# Nanobody design against an ImmA/IrrE family metallo-endopeptidase

This site on an ImmA/IrrE family metallo-endopeptidase from Mogibacterium mixes greasy side chains with polar groups, spread over helices, a connecting loop and the end of the chain. A binder has to cover the former without stranding the latter away from hydrogen-bond partners. All structures and binding effects described here come from computation, not experiment.

Target sequence: MTRYEKLLAEYEDRVSVYERPSLIDGFIIDDCILINTHLTESEKLCILAEELGHYETSVGDLTFLDSIPKLKQEYRARKWGIEKICPYSTIQTAISNGCSNVYELSEELDLSVNFLNEALRYYNFI

Starting nanobody (VHH): EVQLVESGGGVVQPGGSLRLSCVASRIDFELSMVAWYRQTPGNQRDWLATILRNGNAFYADSVKGRFTVSRDNAKNTVYLQMNSLRPEDTALYYCRDFNGNYWGQGTLVTVSS

Folding the sequences together gives this model.
């Protein structure tokens, strides 16, 4: 199973994920996630993690979520997605195995370059 | 068009030490994640060490305990301190920035009695 398929399986009883042609990469409404079917597998994984971030960071406190700016809501969701599919230890292990640029990390971790750059900045690697 | 410039190589006796430097050819290029490699004739480049922008570093097993990578962000410079040098460390040494796909000319280290 790909990393994307494993993450889908983990959430199969909590969210419904649909792949459709789309002008945007993905979005979530309630427990329904749409992912652009034209993305690569690694891009789909990264988008799914970001949308699950919205799902997970909105559960249990809708009053709090309404009280913070949308930009901060996006940051909370993005932080969750990064930590879910690209933990600090995963990057550290890849570097210890000899990966030294974003392209080598992208191949090693099977993550999109854009997502990986965000993760590296989040953890202060770059 | 931005190249990294390696320097500090030379001839030393076994057990000796050298400190290599890695700088950018342009002053407006800020080093980020930098790795050191070495190459002997007829072989692929070997990864030695990587230093992150935050100063944390990782090493290949072959050099752990003998080599130390460090950085001075005020000088936009990365260093490789090589101690307890052995003849098998003789090679051309390169640094590479996170965003770089280009190799510099390297700096030659010769360990010979």
């Amino acid at each position: 199973m790909t990393r994307y398929e494993k993450l889908l399986a983990e959430y199969e009883d909590r969210v419904s994920v649909y792949e459709r042609p789309s002008l945007i990469d993905g979005f979530i409404i309630d427990d329904c996630i749409l992912i652009n079917t034209h993305l690569t597998e690694s891009e789909k994984l990264c988008i799914l993690a970001e949308e699950l971030g919205h799902y997970e960071t909105s559960v249990g406190d809708l009053t709090f979520l309404d009280s913070i700016p949308k930009l901060k809501q996006e940051y909370r969701a993005r932080k969750w997605g990064i930590e879910k599919i690209c933990p600090y230890s995963t990057i550290q292990t890849a570097i210890s195995n000899g990966c030294s640029n974003v392209y080598e990390l992208s191949e090693e971790l099977d993550l999109s370059v854009n997502f990986l750059n965000e993760a590296l900045r989040y953890y202060n690697f770059i | 068009e931005v190249q990294l410039v390696e320097s500090g190589g030379g001839v030393v006796q076994p057990g000796g030490s050298l400190r290599l430097s890695c700088v950018a050819s342009r002053i407006d290029f800020e080093l980020s994640m930098v790795a050191w490699y070495r190459q002997t004739p007829g072989n692929q480049r070997d990864w030695l060490a990587t230093i992150l922008r935050n100063g944390n570093a990782f090493y290949a097993d072959s050099v752990k305990g003998r080599f130390t990578v460090s950085r001075d962000n005020a000088k936009n410079t990365v260093y490789l301190q090589m101690n307890s040098l052995r003849p098998e460390d003789t090679a051309l040494y390169y640094c590479r920035d996170f965003n770089g796909n280009y190799w510099g000319q390297g700096t030659l280290v010769t360990v010979s009695s």

Numbering is sequential along each chain, not by an antibody scheme. Mutations are always in the binder. Each variant is built on and compared with the reference, the best design up to that point.

## 1. F58->L/R96->G

F58, in CDR2, lies against the target's helical Q92 and I95, while R96, in CDR3, grazes target N101 and E104. Shrinking both is predicted to impair binding. The variant has no reliable docked position, so the cost cannot be traced to either the lost ring or the lost charge.

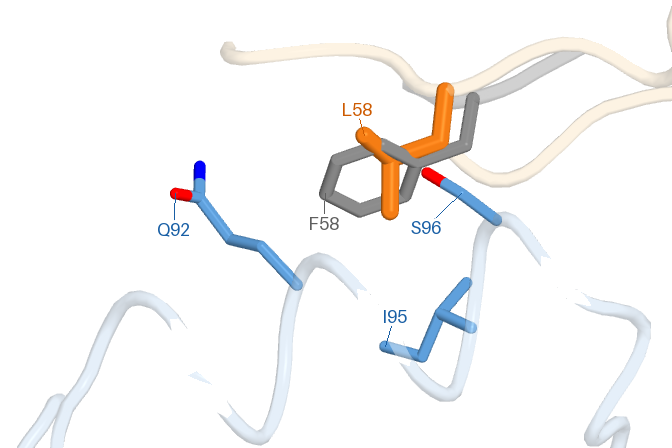
F58->L beside target Q92, I95 and S96, with the old side chain gray, the new one orange and target residues blue. Each close-up shows one of several predicted models, with close polar atoms joined by dashes; some don't hold up in repeat predictions, and the text doesn't count them.

## 2. F58->L/F98->M

The same leucine now accompanies methionine in place of CDR3's F98, which touches target N101, V102, L120 and I126. Modelled binding is impaired, and the placement is again uncertain. Both replacements remain hydrophobic, which suggests that greasiness alone is insufficient at one or both positions.

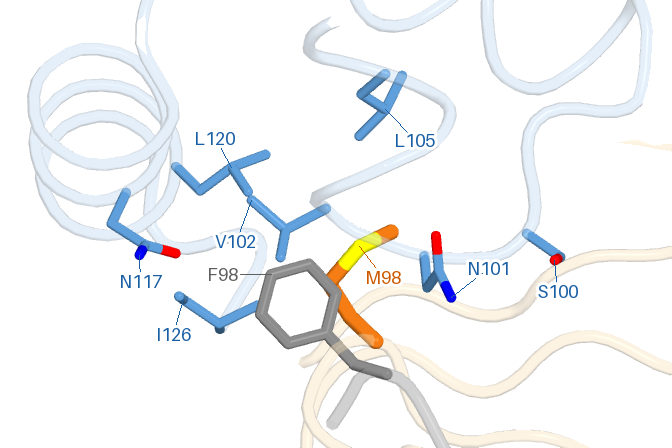
F98->M among target residues including N101, V102, L120 and I126.

## 3. F58->L/R96->Y

Leucine again replaces the ring over target Q92 and I95, and tyrosine replaces the arginine that brushes target N101 and E104. This pair is predicted to impair binding, with no dependable pose. F58->L is common to every variant so far and is the natural suspect, though it has not been isolated.

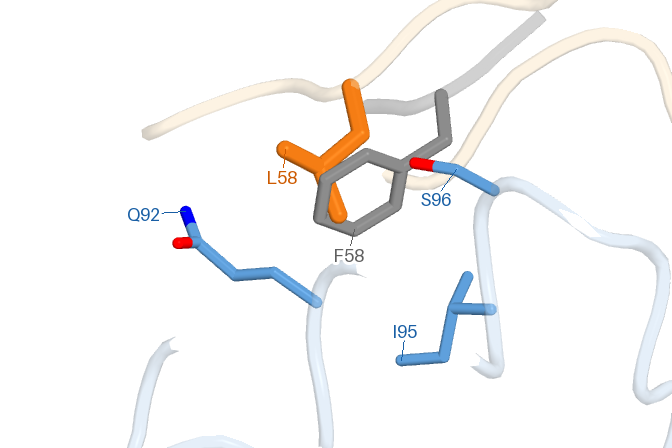
F58->L near target Q92, I95 and S96.

## 4. R96->Y/N101->L

Tyrosine at the lightly engaged position 96 is paired with leucine at the binder's own N101, a CDR3 residue without steady target contact. Predicted binding is essentially unchanged, and the starting design remains the reference.

Y96 only skims target S100, L101 stays uninvolved, and binder R53 gains a hydrogen bond to the backbone of target I126. Since Y96 is tolerated here, suspicion for the previous result falls further on F58->L.

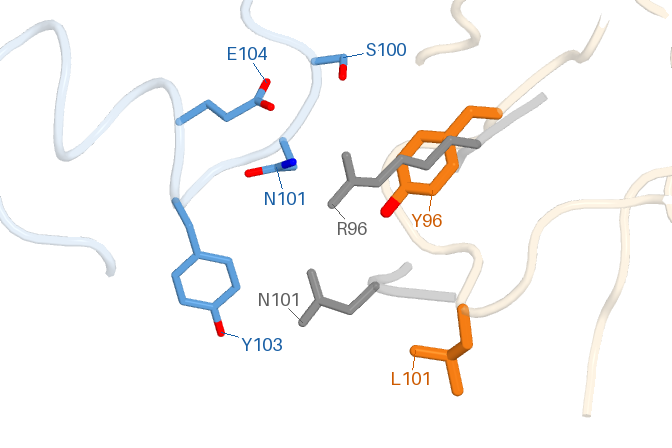
R96->Y/N101->L with target S100, N101, Y103 and E104.

## 5. F58->A/F98->L

Alanine removes the ring covering target Q92 and I95, and leucine replaces the one touching target N101, V102, L120 and I126. The predicted impairment is large, and no trustworthy complex emerges. Losing nonpolar surface in two parts of the interface is a plausible cause.

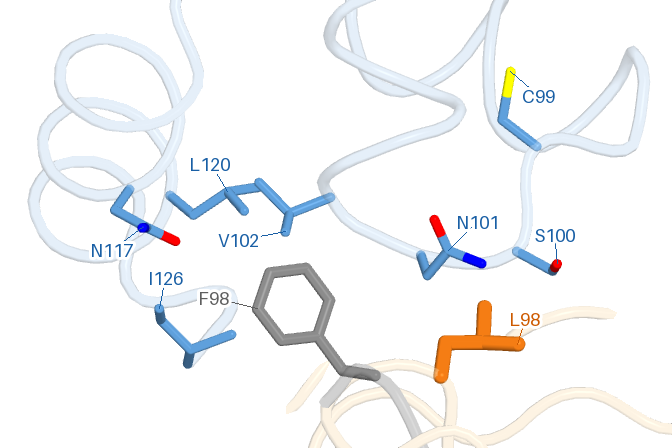
F98->L with target residues including N101, V102, L120 and I126.

## 6. R53->I/F58->R

R53, in CDR2, forms a backbone-to-backbone hydrogen bond with target F125 and leans on I126. It becomes isoleucine, while the F58 ring over target Q92 and I95 becomes arginine. Together they are predicted to impair binding severely.

The pose is unresolved. A flexible, charged side chain may cover target I95 poorly, or the branched isoleucine may crowd the backbone pairing.

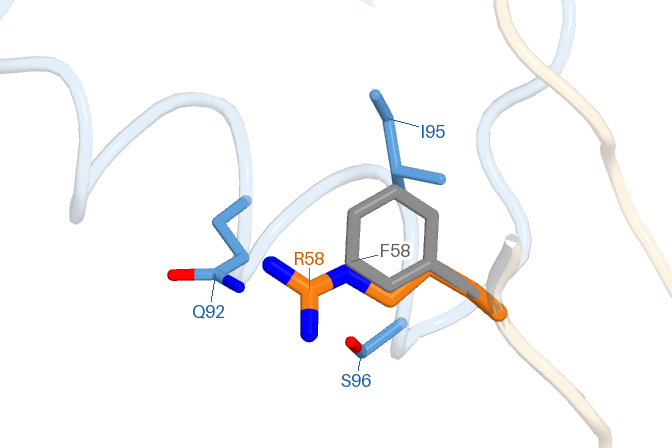
F58->R near target Q92, I95 and S96, with the variant laid onto the earlier design's pose.

## 7. M33->Y/R53->F

Aromatic rings replace CDR1's M33, which rests against target S100, and R53, which meets target F125 and I126. The calculation indicates impaired binding and gives no firm placement. Rigid rings may fit less easily than the flexible chains they replace, but either could be responsible.

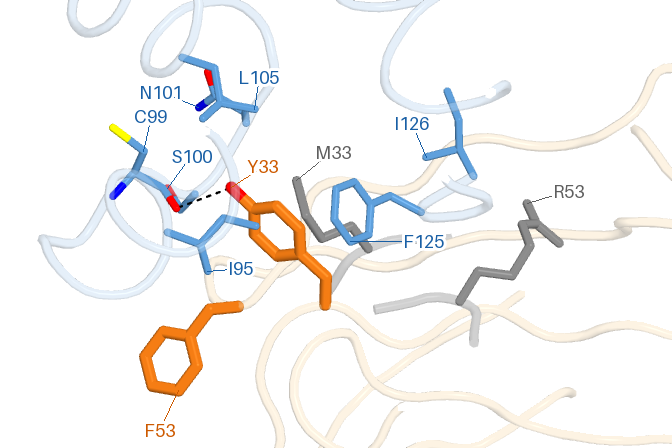
M33->Y/R53->F with target residues including I95, S100, F125 and I126.

## 8. R53->Q

Here the only mutation is a shorter, neutral glutamine at the position that pairs with the backbone of target F125 and touches I126. It is predicted to improve binding greatly and becomes the reference.

Q53 keeps both interactions. Binder L52 gains contact with target I95, while framework W47 loses contact with target S96. The gain belongs to this mutation, but these small shifts do not explain its size.

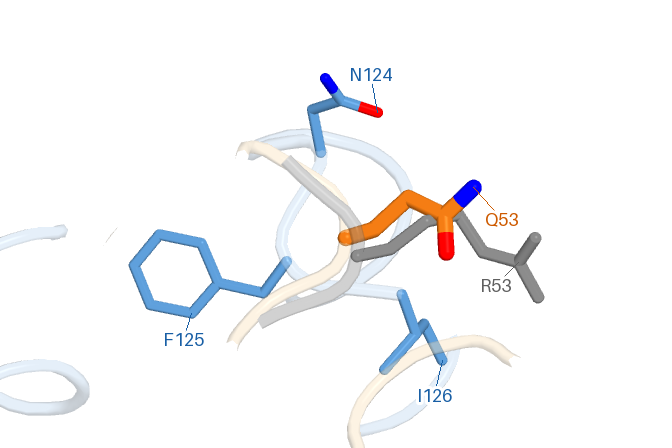
R53->Q alongside target N124, F125 and I126.

## 9. N99->I

N99, in CDR3, makes only glancing contact with target V102 and N117. Replacing it with isoleucine is predicted to impair binding sharply.

I99 reaches target I126, binder Y37 and R96 add contacts with target S100, and W47 regains target S96. However, binder M33, L52 and F58 lose their contacts with target S100, I95 and S96, respectively. The branched side chain may shift the whole binder, gaining local contact at the expense of overall fit.

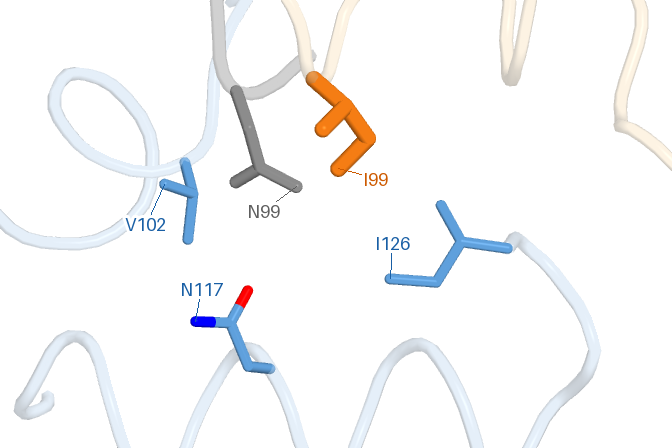
N99->I with target V102, N117 and I126.

## 10. S32->K/F58->Y

S32, in CDR1, touches target I126, and F58 now covers target Q92, I95 and S96. Lysine and tyrosine at these positions are predicted to improve binding, and both are carried forward.

K32 still meets I126. Y58 retains the ring's contacts and adds a hydrogen bond to Q92, although binder F98 loses side-chain contact with target N101, V102 and L120. A ring with a polar tip plausibly suits this partly polar helix face, but lysine's share is unknown.

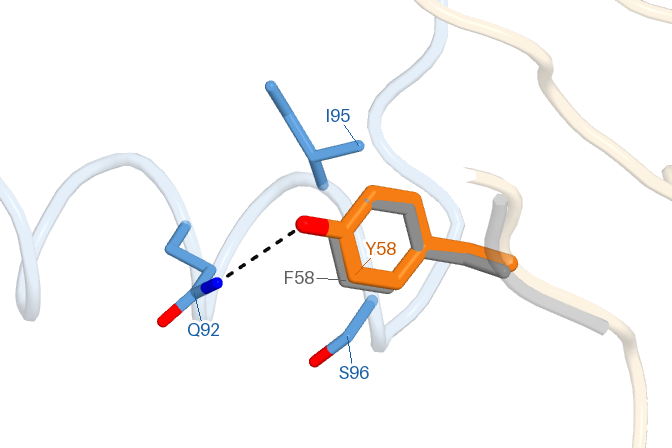
F58->Y against target Q92, I95 and S96.

## 11. Y58->H/G100->D

Histidine replaces the tyrosine hydrogen-bonded to target Q92, and aspartate replaces CDR3's G100, which just reaches target N101. Computed binding stays about level, so neither is adopted.

H58 still covers target Q92, I95 and S96, with its hydrogen bond now going to S96. D100 makes a backbone hydrogen bond with target N101, and binder M33 loses target I126. Another polar ring appears workable at position 58, though the two mutations could offset each other.

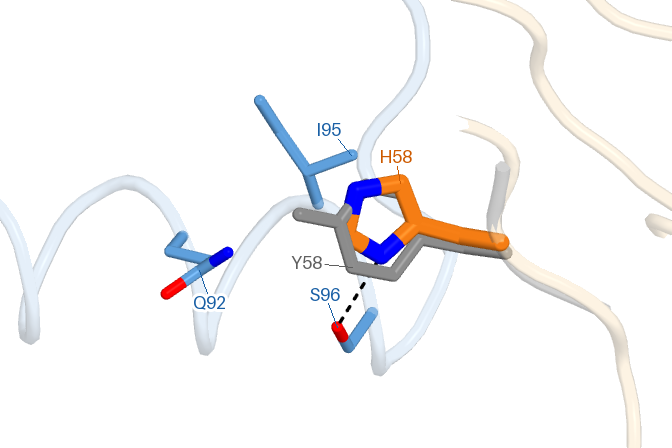
Y58->H beside target Q92, I95 and S96.

## 12. L52->V/F98->Y

L52, in CDR2, contacts target I95 and F125, while F98 touches target I126 and hydrogen-bonds backbone to backbone with V102. The smaller valine and hydroxyl-bearing tyrosine are together predicted to improve binding, giving a new reference.

V52 keeps only F125, and Y98 preserves both of its predecessor's interactions. Binder N99 gains a hydrogen bond to target Y103, while Y58 loses target S96. A subtle reseating of CDR3 may help, but neither mutation can be credited alone.

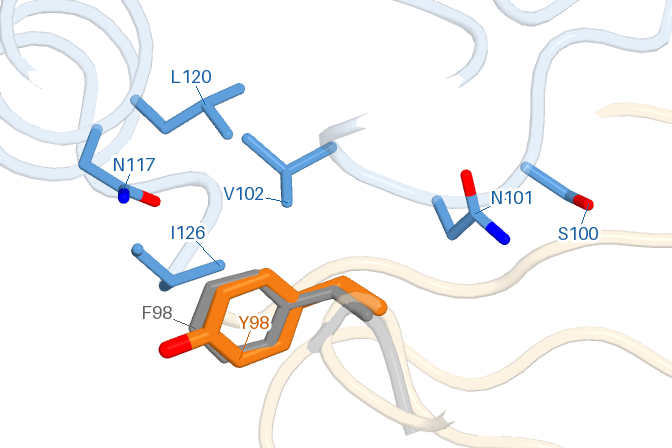
F98->Y among target residues including V102, L120 and I126.

## 13. R96->G

In this reference, R96 forms a salt bridge with target E104. Removing the side chain leaves predicted binding much the same, and arginine is retained.

G96 has no persistent target contact, and the bond from binder N99 to target Y103 also disappears. Both interactions seem dispensable, perhaps because water competes well for these polar groups.

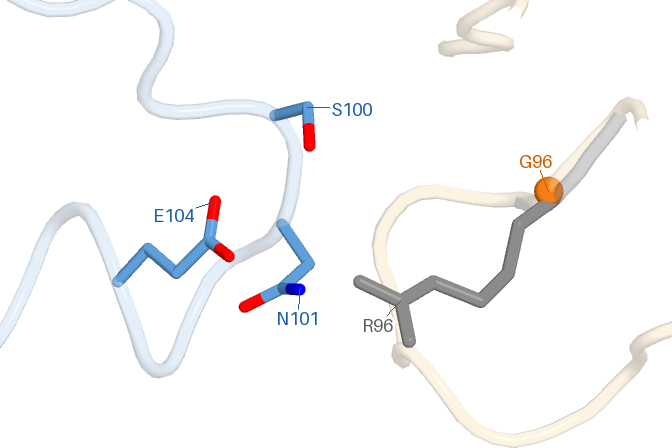
R96->G near target S100, N101 and E104.

## 14. T50->W/Y98->L

Tryptophan replaces CDR2's small T50, which sits against target I95, and leucine replaces Y98, which engages target V102 and I126. The pair is predicted to impair binding heavily.

No convincing pose is found. Tryptophan may be too large beside I95, and every variant lacking a ring at position 98 has fared worse, though always with a second mutation present.

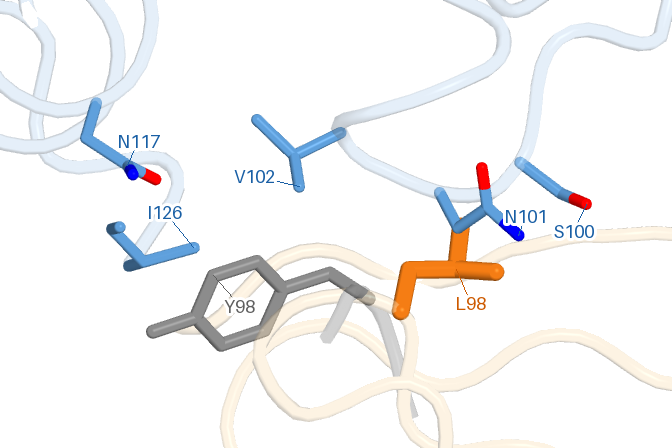
Y98->L near target V102, N117 and I126, with the variant laid onto the earlier design's pose.

## 15. Q53->K

Q53 touches target F125 and I126 and hydrogen-bonds to the F125 backbone. Lysine makes little difference to modelled binding, so glutamine stays.

K53 keeps the backbone bond and the I126 contact. Binder R96 and Y98 gain contact with target N101, Y98 also meets the V102 side of that loop, and binder N99 loses its bond to target Y103. With lysine tolerated, positive charge alone is unlikely to explain why arginine fared worse than glutamine.

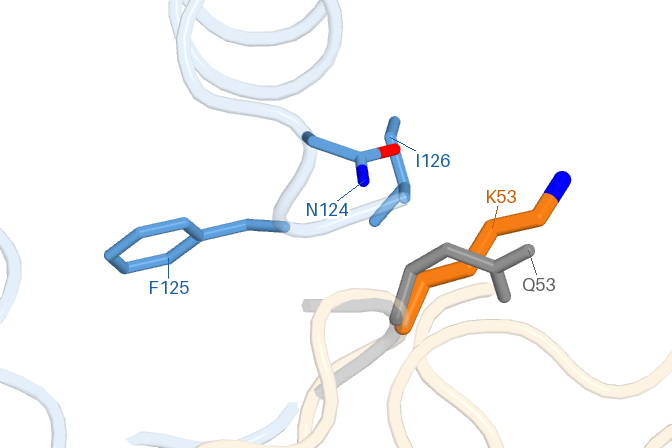
Q53->K alongside target N124, F125 and I126.

## 16. T50->A/N99->W

Alanine trims the threonine against target I95, and tryptophan replaces the asparagine bonded to target Y103. The predicted effect on binding is roughly neutral, and the reference stands.

A50 scarcely reaches I95, while W99 lies against target V102 and N117. Binder M33 gains target L105 and F125, and R96 gains target N101. Gains may balance losses. Position 99 can evidently hold a large hydrophobic residue here, so isoleucine's earlier cost more likely reflects shape or context.

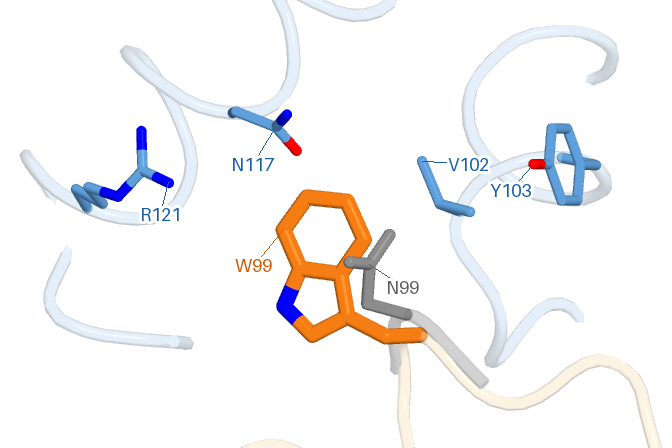
N99->W with target V102, Y103, N117 and R121.

## The resulting design and what the target asks for

The best design is variant 12, carrying S32->K/L52->V/R53->Q/F58->Y/F98->Y. Its modelled interface is well defined, and it is predicted to bind far better than the start.

Final sequence: EVQLVESGGGVVQPGGSLRLSCVASRIDFELKMVAWYRQTPGNQRDWLATIVQNGNAYYADSVKGRFTVSRDNAKNTVYLQMNSLRPEDTALYYCRDYNGNYWGQGTLVTVSS

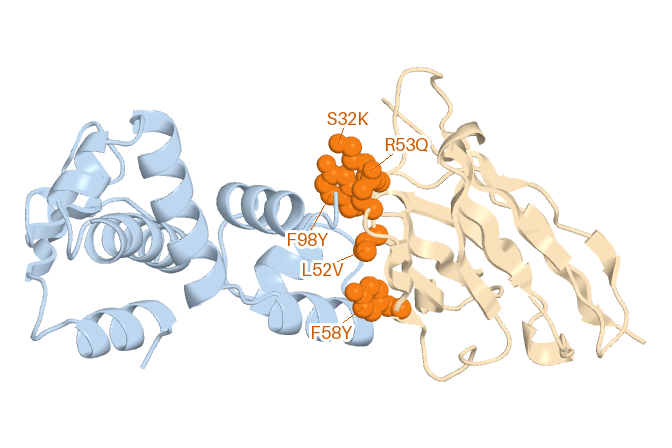
The whole final complex, with the target pale blue, the binder pale orange and side chains that differ from the start as orange spheres.

The predictions favor a binder that grips both the helix bearing target Q92 and I95 and the end of the target chain. At binder position 58, they favor a ring, with tyrosine covering I95 and hydrogen-bonding to Q92. At 98, they favor an aromatic against target I126, with the backbone paired to V102. At 53, glutamine or lysine is preferred, preserving the backbone bond to target F125. Glutamine there is the only improvement isolated to one mutation.

Around these, binder K32 and M33 meet target I126, V52 meets F125, and a small residue at 50 sits beside I95. Unvaried residues complete the modelled interface: binder Y37 bonds to target S100, W47 covers S96 and G98, N54 bonds to Y123 and N124, and N56 bonds to Y88. The salt bridge from binder R96 appears optional.

The predictions argue against arginine at 53 and isoleucine at 99. On weaker evidence from paired mutations, they also disfavor non-aromatic residues at 58 or 98, isoleucine at 53, and bulky rings at 33, 50 or 53.